# Substitutions in a nanobody against NAC domain-containing protein 79-like

The target was NAC domain-containing protein 79-like, from Rubiaceae.

Target sequence, possibly a single domain: MRFRPTDEELIRDYLRLRFWDLPITPAGIINDENVYNYPPDLLRKRWCGHDDRRMYFFTNLEMKDKSIINARHSVGEVGYWKATQAQAKITKNHPTLGTKTPLSYYKFVLDKNGKKVGRKQNWLMQEYTLPDNRSLDGELVLCVVYSHEKGKKKLPS

Starting nanobody, numbered sequentially: EVQLVESGGGLVEAGGSLRLSCVASGLIKSIKIMAWFRQVPGQEREFVSHIELKSGTPYYADSVKGRFTISRDNAKNAMYLQMNELKPDDTAVYYCAAPATLKDSSGTTIWKKFWGQGTQVTVSS

Here is the predicted structure of the unmutated complex.
């Protein structure tokens, strides 16, 4: 049996519950972890879930991250996540249930001149938010992190 | 500290109406969102509705959309839930909830989620 919640289920049954500190069933199915603290390879080592292809995390974005994000999230000095498309609304009917943003991971490498540049990796993320969850005091998000095989788009499930 | 106090619950016949109130009090720096949840004994709390206090933008669970209306009065730090066309399935304890920014005893700004004590709504068939 595979854990594959829909976009609506992720918002309704997981992110909203976690925001209000309500129990999620089953307990521990989504890990509490700041995904922006670790490169994805290390996130995989810290992942305690059952699914071998997707990792699910709750992350609290700090206010400073929001002010410098500009569609980009640093991972220490080793890399960054960058939005690949504009934030998309998750809606069943109006108003919107929440939003999602697709991101790709880039690793810092040195070019021939010793300049630090980003090299796109095969790690992807979907970052889910609640409506108006971007308060001055931070933002709880749900992050789905996964890798694609080189050069392939994800097959439909 | 912050306190949320619900009122307006009671017994009503199916098809009837009730208006719930929630008033927030205490040393509050800010509240951005207030929400209603409900709980039937032996079940998990269920989201009902929330309102963004600045914009007044509401959001409703599918089970109550079209029958319930949430509103707020920022001058009173209050929100209301007008419940129309009530059904026996609406029977529950209704809870007010709000995340709030406040100062602790050391003067540090903190953020916490608060819950009210609940108010009983009973809809007879």
């Amino acid at each position: 049996m595979r854990f594959r919640p829909t976009d609506e289920e992720l918002i309704r049954d997981y992110l909203r519950l976690r925001f209000w500190d309500l129990p999620i069933t089953p307990a521990g199915i989504i890990n509490d972890e700041n995904v922006y603290n670790y490169p994805p390879d290390l996130l995989r080592k810290r992942w305690c879930g059952h699914d071998d292809r997707r990792m699910y995390f709750f992350t609290n974005l700090e206010m400073k991250d929001k002010s410098i994000i500009n569609a980009r999230h640093s991972v220490g000095e080793v890399g960054y996540w960058k939005a690949t498309q504009a934030q998309a609304k998750i809606t069943k009917n109006h108003p919107t249930l929440g939003t999602k943003t697709p991101l790709s991971y880039y690793k810092f490498v040195l070019d021939k001149n010793g300049k630090k540049v980003g090299r796109k990796q095969n790690w992807l993320m979907q970052e889910y938010t609640l409506p108006d969850n971007r308060s001055l005091d931070g933002e709880l998000v749900l992050c789905v992190v996964y890798s694609h095989e080189k050069g392939k788009k994800k097959l439909p499930s | 500290e912050v306190q949320l106090v619900e009122s307006g619950g009671g017994l009503v016949e199916a098809g009837g109406s009730l208006r719930l109130s929630c008033v927030a009090s205490g040393l509050i720096k800010s509240i951005k969102i207030m929400a209603w949840f409900r709980q039937v004994p032996g079940q998990e709390r269920e989201f009902v509705s929330h309102i963004e206090l600045k914009s007044g933008t509401p959001y409703y669970a599918d089970s109550v959309k079209g029958r319930f209306t949430i509103s707020r009065d920022n001058a009173k730090n209050a929100m209301y839930l007008q419940m129309n066309e009530l059904k026996p399935d609406d029977t529950a304890v209704y809870y007010c909830a709000a995340p709030a920014t406040l100062k602790d005893s050391s003067g540090t700004t903190i953020w916490k989620k608060f819950w009210g004590q609940g108010t009983q709504v009973t809809v007879s068939s």

All structures and binding outcomes here were predicted by computation, and none was measured.

## E52->L + A97->V + P99->S + T101->H

In the starting nanobody, E52 in CDR2 lay against the like-charged target residue D132. In CDR3, A97 touched target W20, P99 touched F19 and W20, and T101 had no stable partner. With all four replaced, predicted binding was essentially unchanged, and the starting design was kept.

L52 removed the charge conflict and H101 hydrogen-bonded to the backbone of target D137, but binder W115 lost contact with W20. Gains and losses may have cancelled.

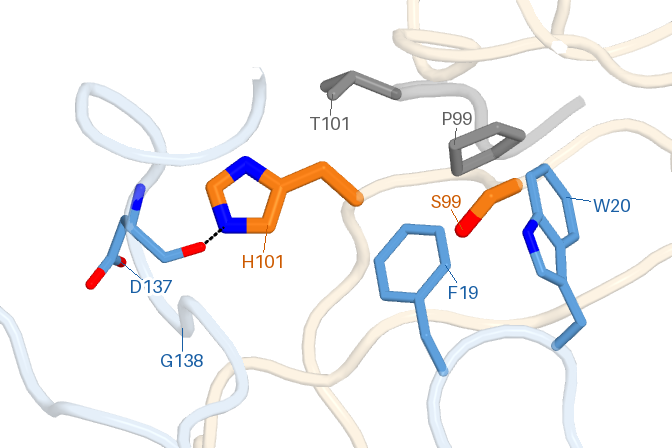
P99->S and T101->H near target F19, W20 and D137, with old side chains gray, new ones orange and target residues blue. Dashes in these pictures mark polar contacts in a single prediction; the description keeps to bonds found in a majority of the models.

## D104->N

This substitution neutralized a CDR3 aspartate that had no consistent contact with the target. Predicted binding was greatly reduced.

The mutant could not be placed reliably on the target, and the contacts did not explain why.

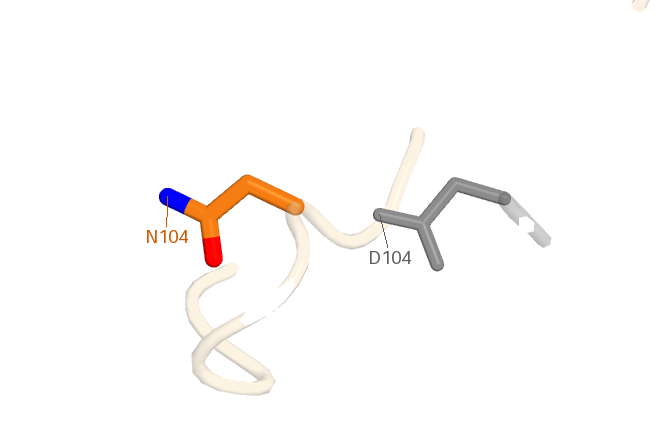
D104->N laid onto the earlier pose, with no target residue close enough to draw.

## P99->I

Isoleucine replaced the CDR3 proline resting on target F19 and W20. This sharply reduced predicted binding.

No convincing complex emerged. A bulky, branched side chain may not have fitted against the two aromatic rings.

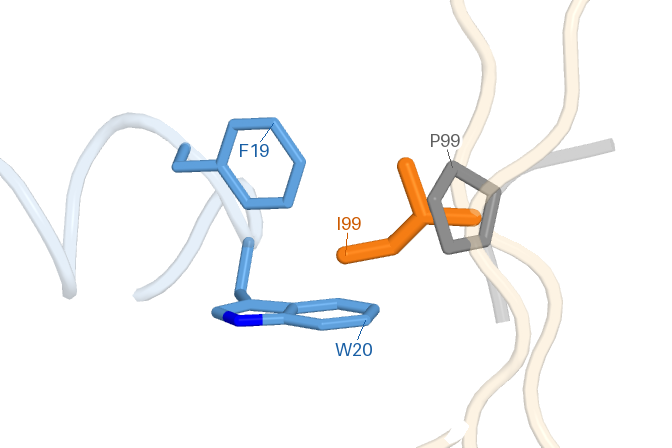
P99->I laid onto the earlier pose beside target F19 and W20.

## E52->R

The charge of binder E52, next to target D132, was reversed. Predicted binding was reduced.

R52 only grazed D132, and binder D62 lost its salt bridge to target K92. Opposite charges need suitable geometry to pair, which the long arginine apparently lacked here.

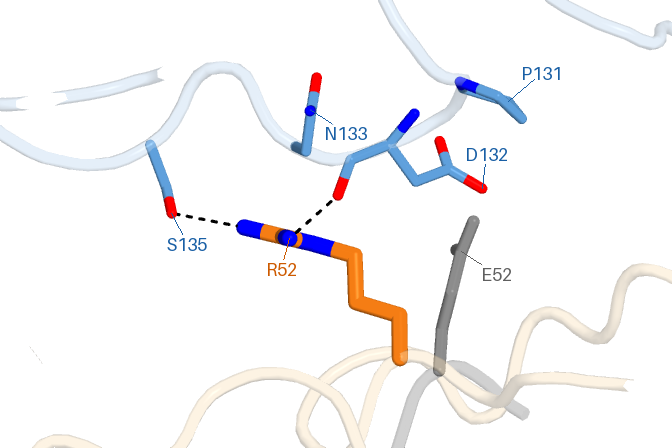
E52->R near target P131, D132 and N133.

## K113->W

K113 in CDR3 hydrogen-bonded to the backbone of target F19, lay against W20 and formed a salt bridge with D21. With tryptophan in its place, predicted binding was severely reduced.

The mutant had no dependable pose. Tryptophan probably could not stand in for lysine's combination of a slender hydrocarbon stem and a charged tip.

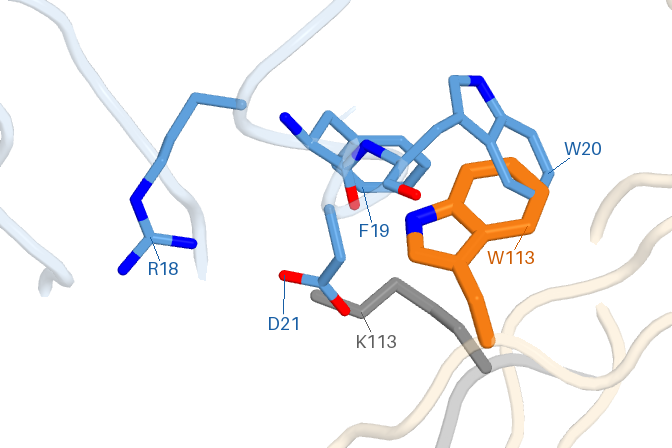
K113->W laid onto the earlier pose near target F19, W20 and D21.

## I33->T + Y59->K + A98->S + P99->I

Binder Y59 in CDR2 contacted target R16, P95 and L97, while P99 met F19 and W20. Binder I33 and A98 only brushed target P131 and W20, respectively. Together, the substitutions greatly reduced predicted binding.

No reliable arrangement was found. P99->I had done the same alone and may have been sufficient, so little could be learned about the others.

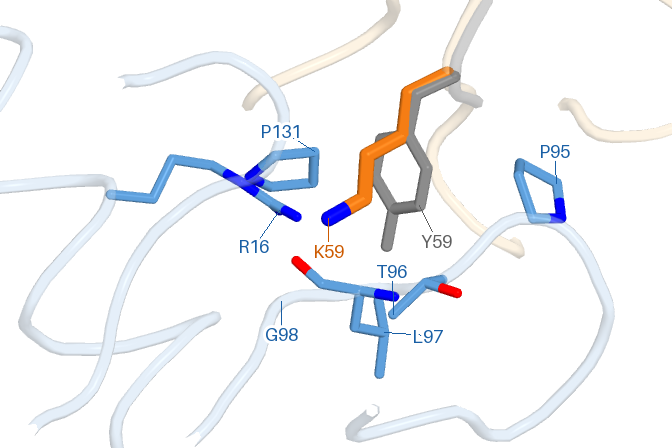
Y59->K laid onto the earlier pose near target R16, P95 and L97.

## K29->S + E52->Y + T101->I + K113->P

Binder K29 and T101 had no stable partners, E52 adjoined target D132, and K113 engaged target F19, W20 and D21. For this mutant, predicted binding was reduced.

Y52 covered target P131 and D132, and binder I33 reached F19 and W20. P113 still touched the target but made neither the hydrogen bond nor the salt bridge, a loss that plausibly outweighed those gains.

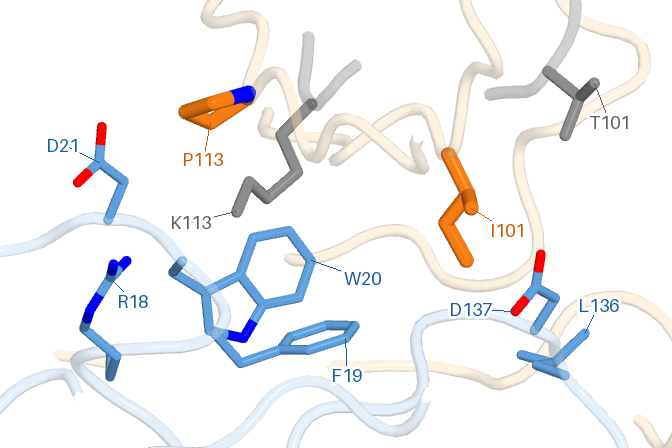
K113->P and T101->I with target F19, W20, D21, L136 and D137.

## P99->A

The proline against target F19 and W20 was trimmed to alanine. Predicted binding was improved, and this mutant became the best design so far.

A99 kept both aromatic contacts, and I33 in CDR1 now met W20 as well. The small methyl group probably let the neighboring loops settle closer around the rings.

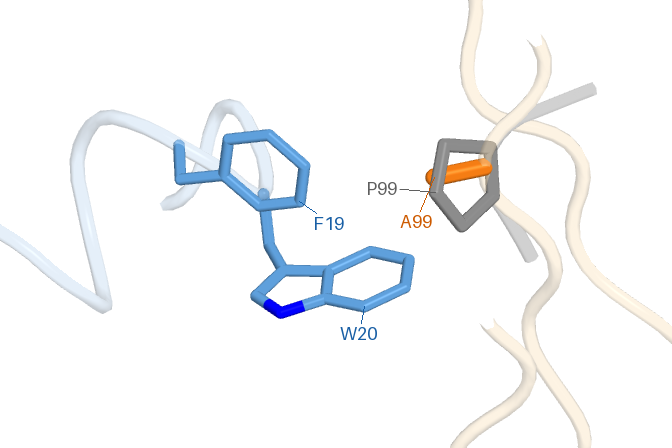
P99->A beside target F19 and W20.

## K32->W + H50->D + E52->Y + Y59->I

In the A99 design, binder K32 had no lasting contact, H50 hydrogen-bonded to target D132, and E52 touched the same aspartate. Y59 hydrogen-bonded to target R16 and lay on P95 and L97. Replacing all four reduced predicted binding.

The nanobody shifted, with W32 reaching target F19, D50 pairing with R16, and Y52 bonding to the L97 backbone. Framework residues R45, F47 and D62 lost contacts with target L22, R16 and K92, which may have cost more than the new pose offered.

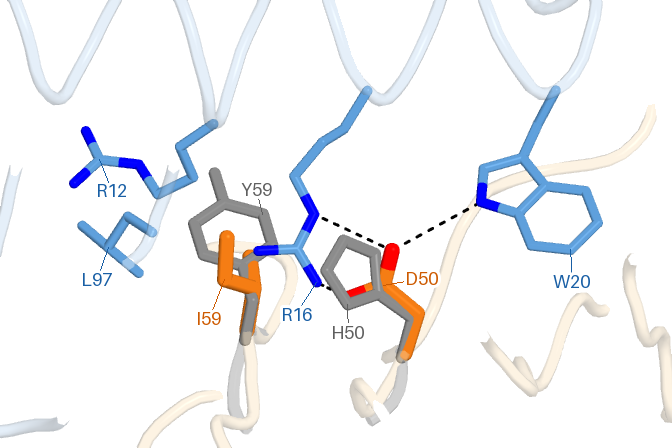
Y59->I and H50->D near target R12, R16, W20 and L97, with the old binder laid onto the new pose.

## I33->V + E52->Y + Y59->L

Binder I33 sat on target F19 and W20, E52 on D132, and Y59 on R16, P95 and L97. The combination improved predicted binding and was carried forward alongside A99.

V33 kept both aromatic contacts, and L59 kept P95 and L97. Y52 lay over target P131 and D132 and bonded to the P131 backbone, while binder S55 gained a hydrogen bond to D132. Exchanging a repelled acid for a neutral ring probably helped, although Y52 had also appeared in mutants that fared worse and was never tried alone.

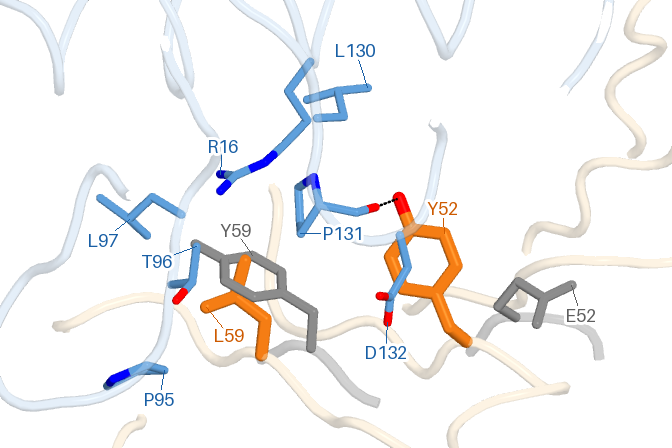
Y59->L and E52->Y with target P95, L97, P131 and D132.

## V33->I + Y52->A + L59->I + K113->F

These substitutions altered binder V33 on target F19 and W20, Y52 on P131 and D132, L59 on P95 and L97, and K113, the partner of D21. Predicted binding was reduced.

F113 touched the aromatic pair but lacked lysine's polar bonds, and A52 no longer reached P131. New hydrogen bonds from CDR3 to target N133 and D137 seemingly could not compensate.

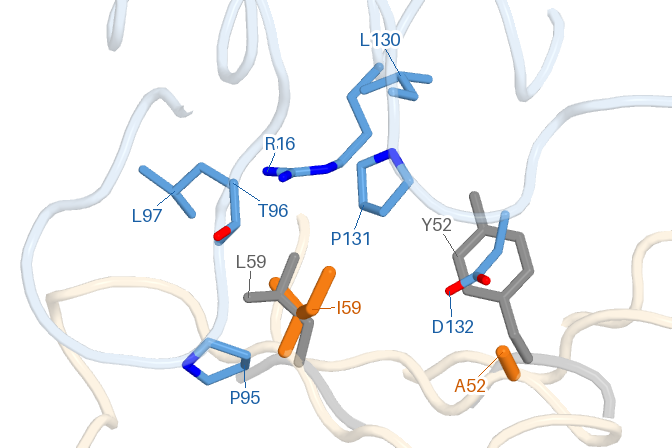
L59->I and Y52->A near target P95, L97, P131 and D132.

## K32->R + T57->Q + A98->W + W111->N

K32 in CDR1 still lacked a steady partner. Binder T57 and A98 skimmed target D132 and W20, respectively, and W111 contacted F19 and L136. Predicted binding was improved, so all four substitutions joined the best design so far.

In a shifted pose, R32 lay against target F19, formed a salt bridge with E139, and hydrogen-bonded to the backbones of L130, P131 and D132. Q57 met target P95, N111 kept F19, and W98 remained marginal. Binder I31 and K65 gained hydrogen bonds to target R134 and H94. Arginine can donate hydrogen bonds in several directions, making R32 a plausible contributor, but its effect was not isolated.

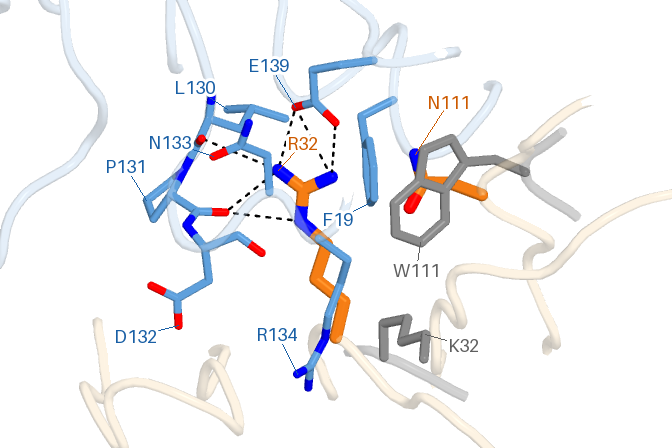
K32->R and W111->N with target F19, L130, P131, D132 and E139.

## V33->I + Y52->S + W98->A

Binder V33 contacted target F19 and W20, Y52 covered P131 and D132, and W98 scarcely reached W20. Changing the three reduced predicted binding.

S52 hydrogen-bonded to D132 but gave up P131. Binder R32 lost its bonds to the L130 and P131 backbones, and binder I31 its bond to R134, suggesting a looser hold on this target loop.

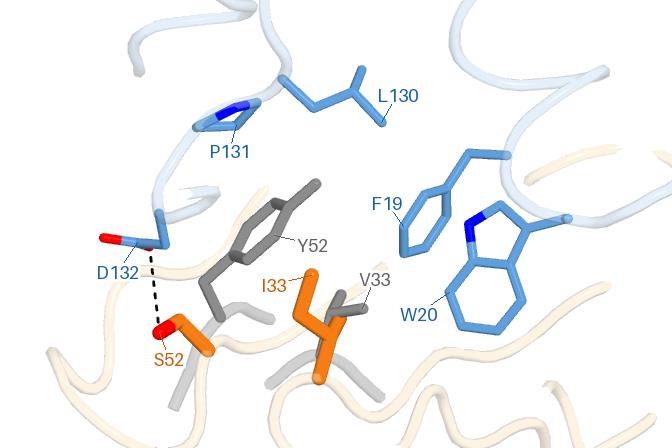
V33->I and Y52->S near target F19, W20, P131 and D132.

## K54->R + W98->I + K113->N

K54 in CDR2 touched target D132, W98 grazed W20, and K113 held F19, W20 and D21. Relative to the best design so far, predicted binding was reduced.

R54 gained a salt bridge with D132 but approached the positive target R134. N113 kept the F19 backbone bond, with only a neutral hydrogen bond to D21. Binder I31 and R32 again lost bonds to the target loop, so several causes were plausible.

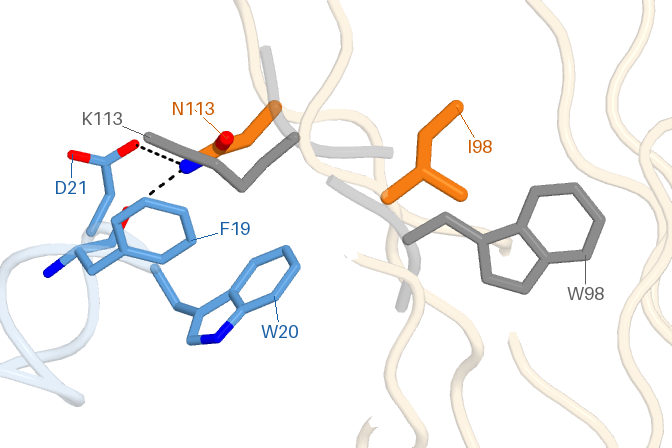
K113->N and W98->I beside target F19, W20 and D21.

## Y52->N + P58->I + N111->M

Before substitution, binder Y52 rested on target P131 and D132, P58 brushed P95, and N111 touched F19. The mutant showed reduced predicted binding.

N52 hydrogen-bonded to both of tyrosine's partners, and M111 added target L136. Yet the same I31 and R32 bonds disappeared from the binder's CDR1, perhaps outweighing these local gains.

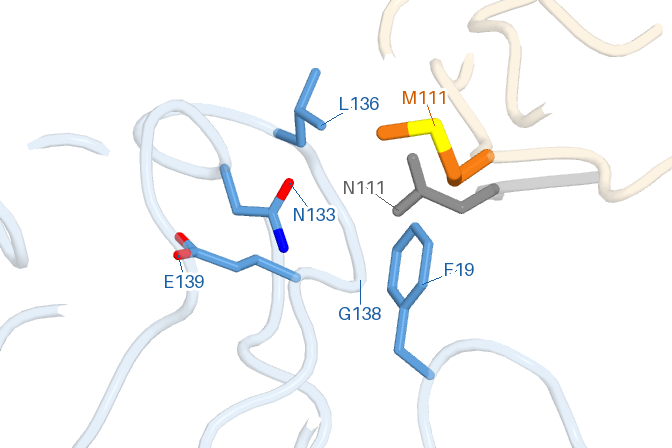
N111->M near target F19, N133 and L136.

## V33->Y + L53->V + T101->S + T109->D

Binder V33 sat on target F19 and W20, and L53 lightly touched D132 and R134. In CDR3, T101 contacted target R134 and T109 contacted D137. Predicted binding was reduced with these four replaced.

Y33 extended to target L130, but V53 and S101 had no stable contacts, and D109 put an acid beside D137. Repulsion and the loss of loop bonds from binder I31 and R32 probably both counted.

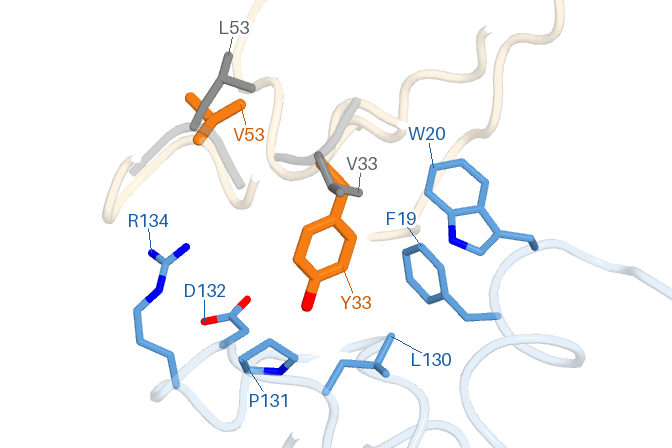
V33->Y and L53->V with target F19, W20, L130, D132 and R134.

## I31->F + H50->F + L59->V

The backbone of binder I31 bonded to target R134, H50 hardly reached R16, and L59 lay on L97. These hydrophobic replacements reduced predicted binding.

F50 settled against R16 and V59 against target P95, but F31 lacked the R134 bond. Binder R32 and K65 also lost bonds to target L130 and H94. The new nonpolar contacts appeared to be a poor exchange.

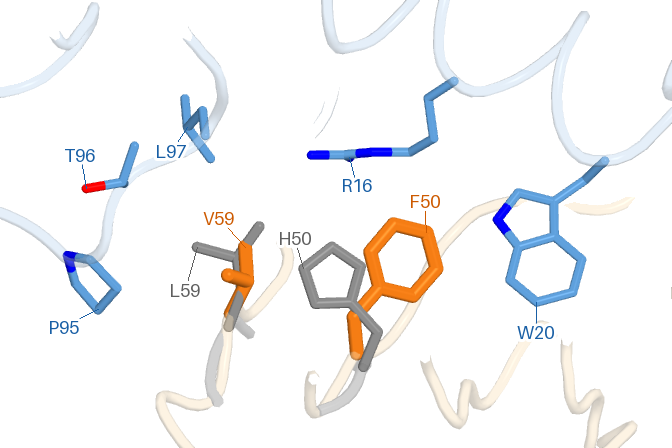
L59->V and H50->F near target R16, P95 and L97.

## V33->E + Q57->S + T109->L + K113->Q

Binder V33 faced target F19 and W20, Q57 touched P95, T109 touched D137, and K113 paired with D21. Predicted binding was greatly reduced.

E33 lost F19, Q113 lost the salt bridge, and S57 and L109 made only glancing contacts. Binder H50 and Y52 gained bonds to target R16, while I31 and R32 lost bonds to the target loop. Placing an acid against aromatic rings while removing a charge pair was probably costly.

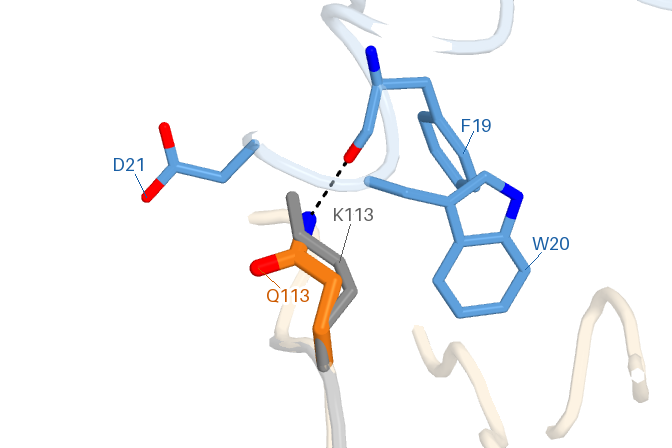
K113->Q beside target F19, W20 and D21.

## The best design overall

The best design carried K32->R + I33->V + E52->Y + T57->Q + Y59->L + A98->W + P99->A + W111->N. Its predicted binding was greatly improved over the start, and its interface was modelled with confidence.

Final sequence: EVQLVESGGGLVEAGGSLRLSCVASGLIKSIRVMAWFRQVPGQEREFVSHIYLKSGQPLYADSVKGRFTISRDNAKNAMYLQMNELKPDDTAVYYCAWAATLKDSSGTTINKKFWGQGTQVTVSS

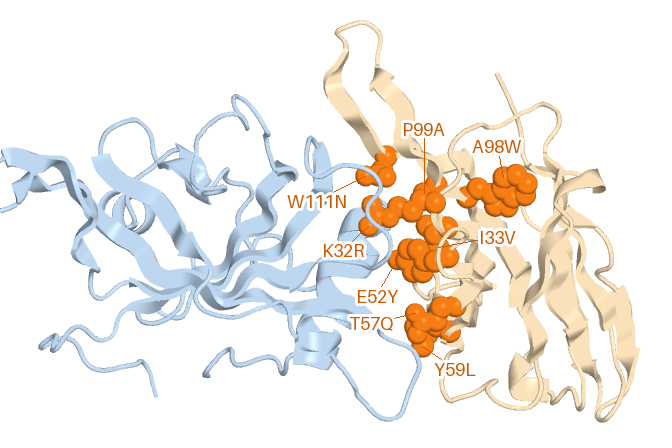
The whole final complex, with the target pale blue, the binder pale orange and the substituted side chains as orange spheres.

## What the predictions favored

Around target F19, W20 and L22, the predictions favored a close-fitting nonpolar surface: small binder residues V33, A35, A97 and A99, flanked by framework F37 and W115. Single substitutions gave the clearest evidence, supporting alanine at 99 and lysine at 113, where it bridged the target's F19 backbone and D21.

At the target loop from L130 to R134, the favored design combined arginine at 32, which bonded to the backbone and nearby E139, with tyrosine at 52 and a backbone bond from I31. Binder Q57 and L59 covered target P95 and L97. These preferences came from combined substitutions, but every mutant that lost any of R32's backbone bonds had reduced predicted binding.

The predictions disfavored isoleucine at binder position 99, arginine at 52, asparagine at 104 and replacement of K113. Acids facing the target's aromatic pair or D137 also appeared in disfavored combinations, as did new contacts gained at the expense of the CDR1 hydrogen bonds.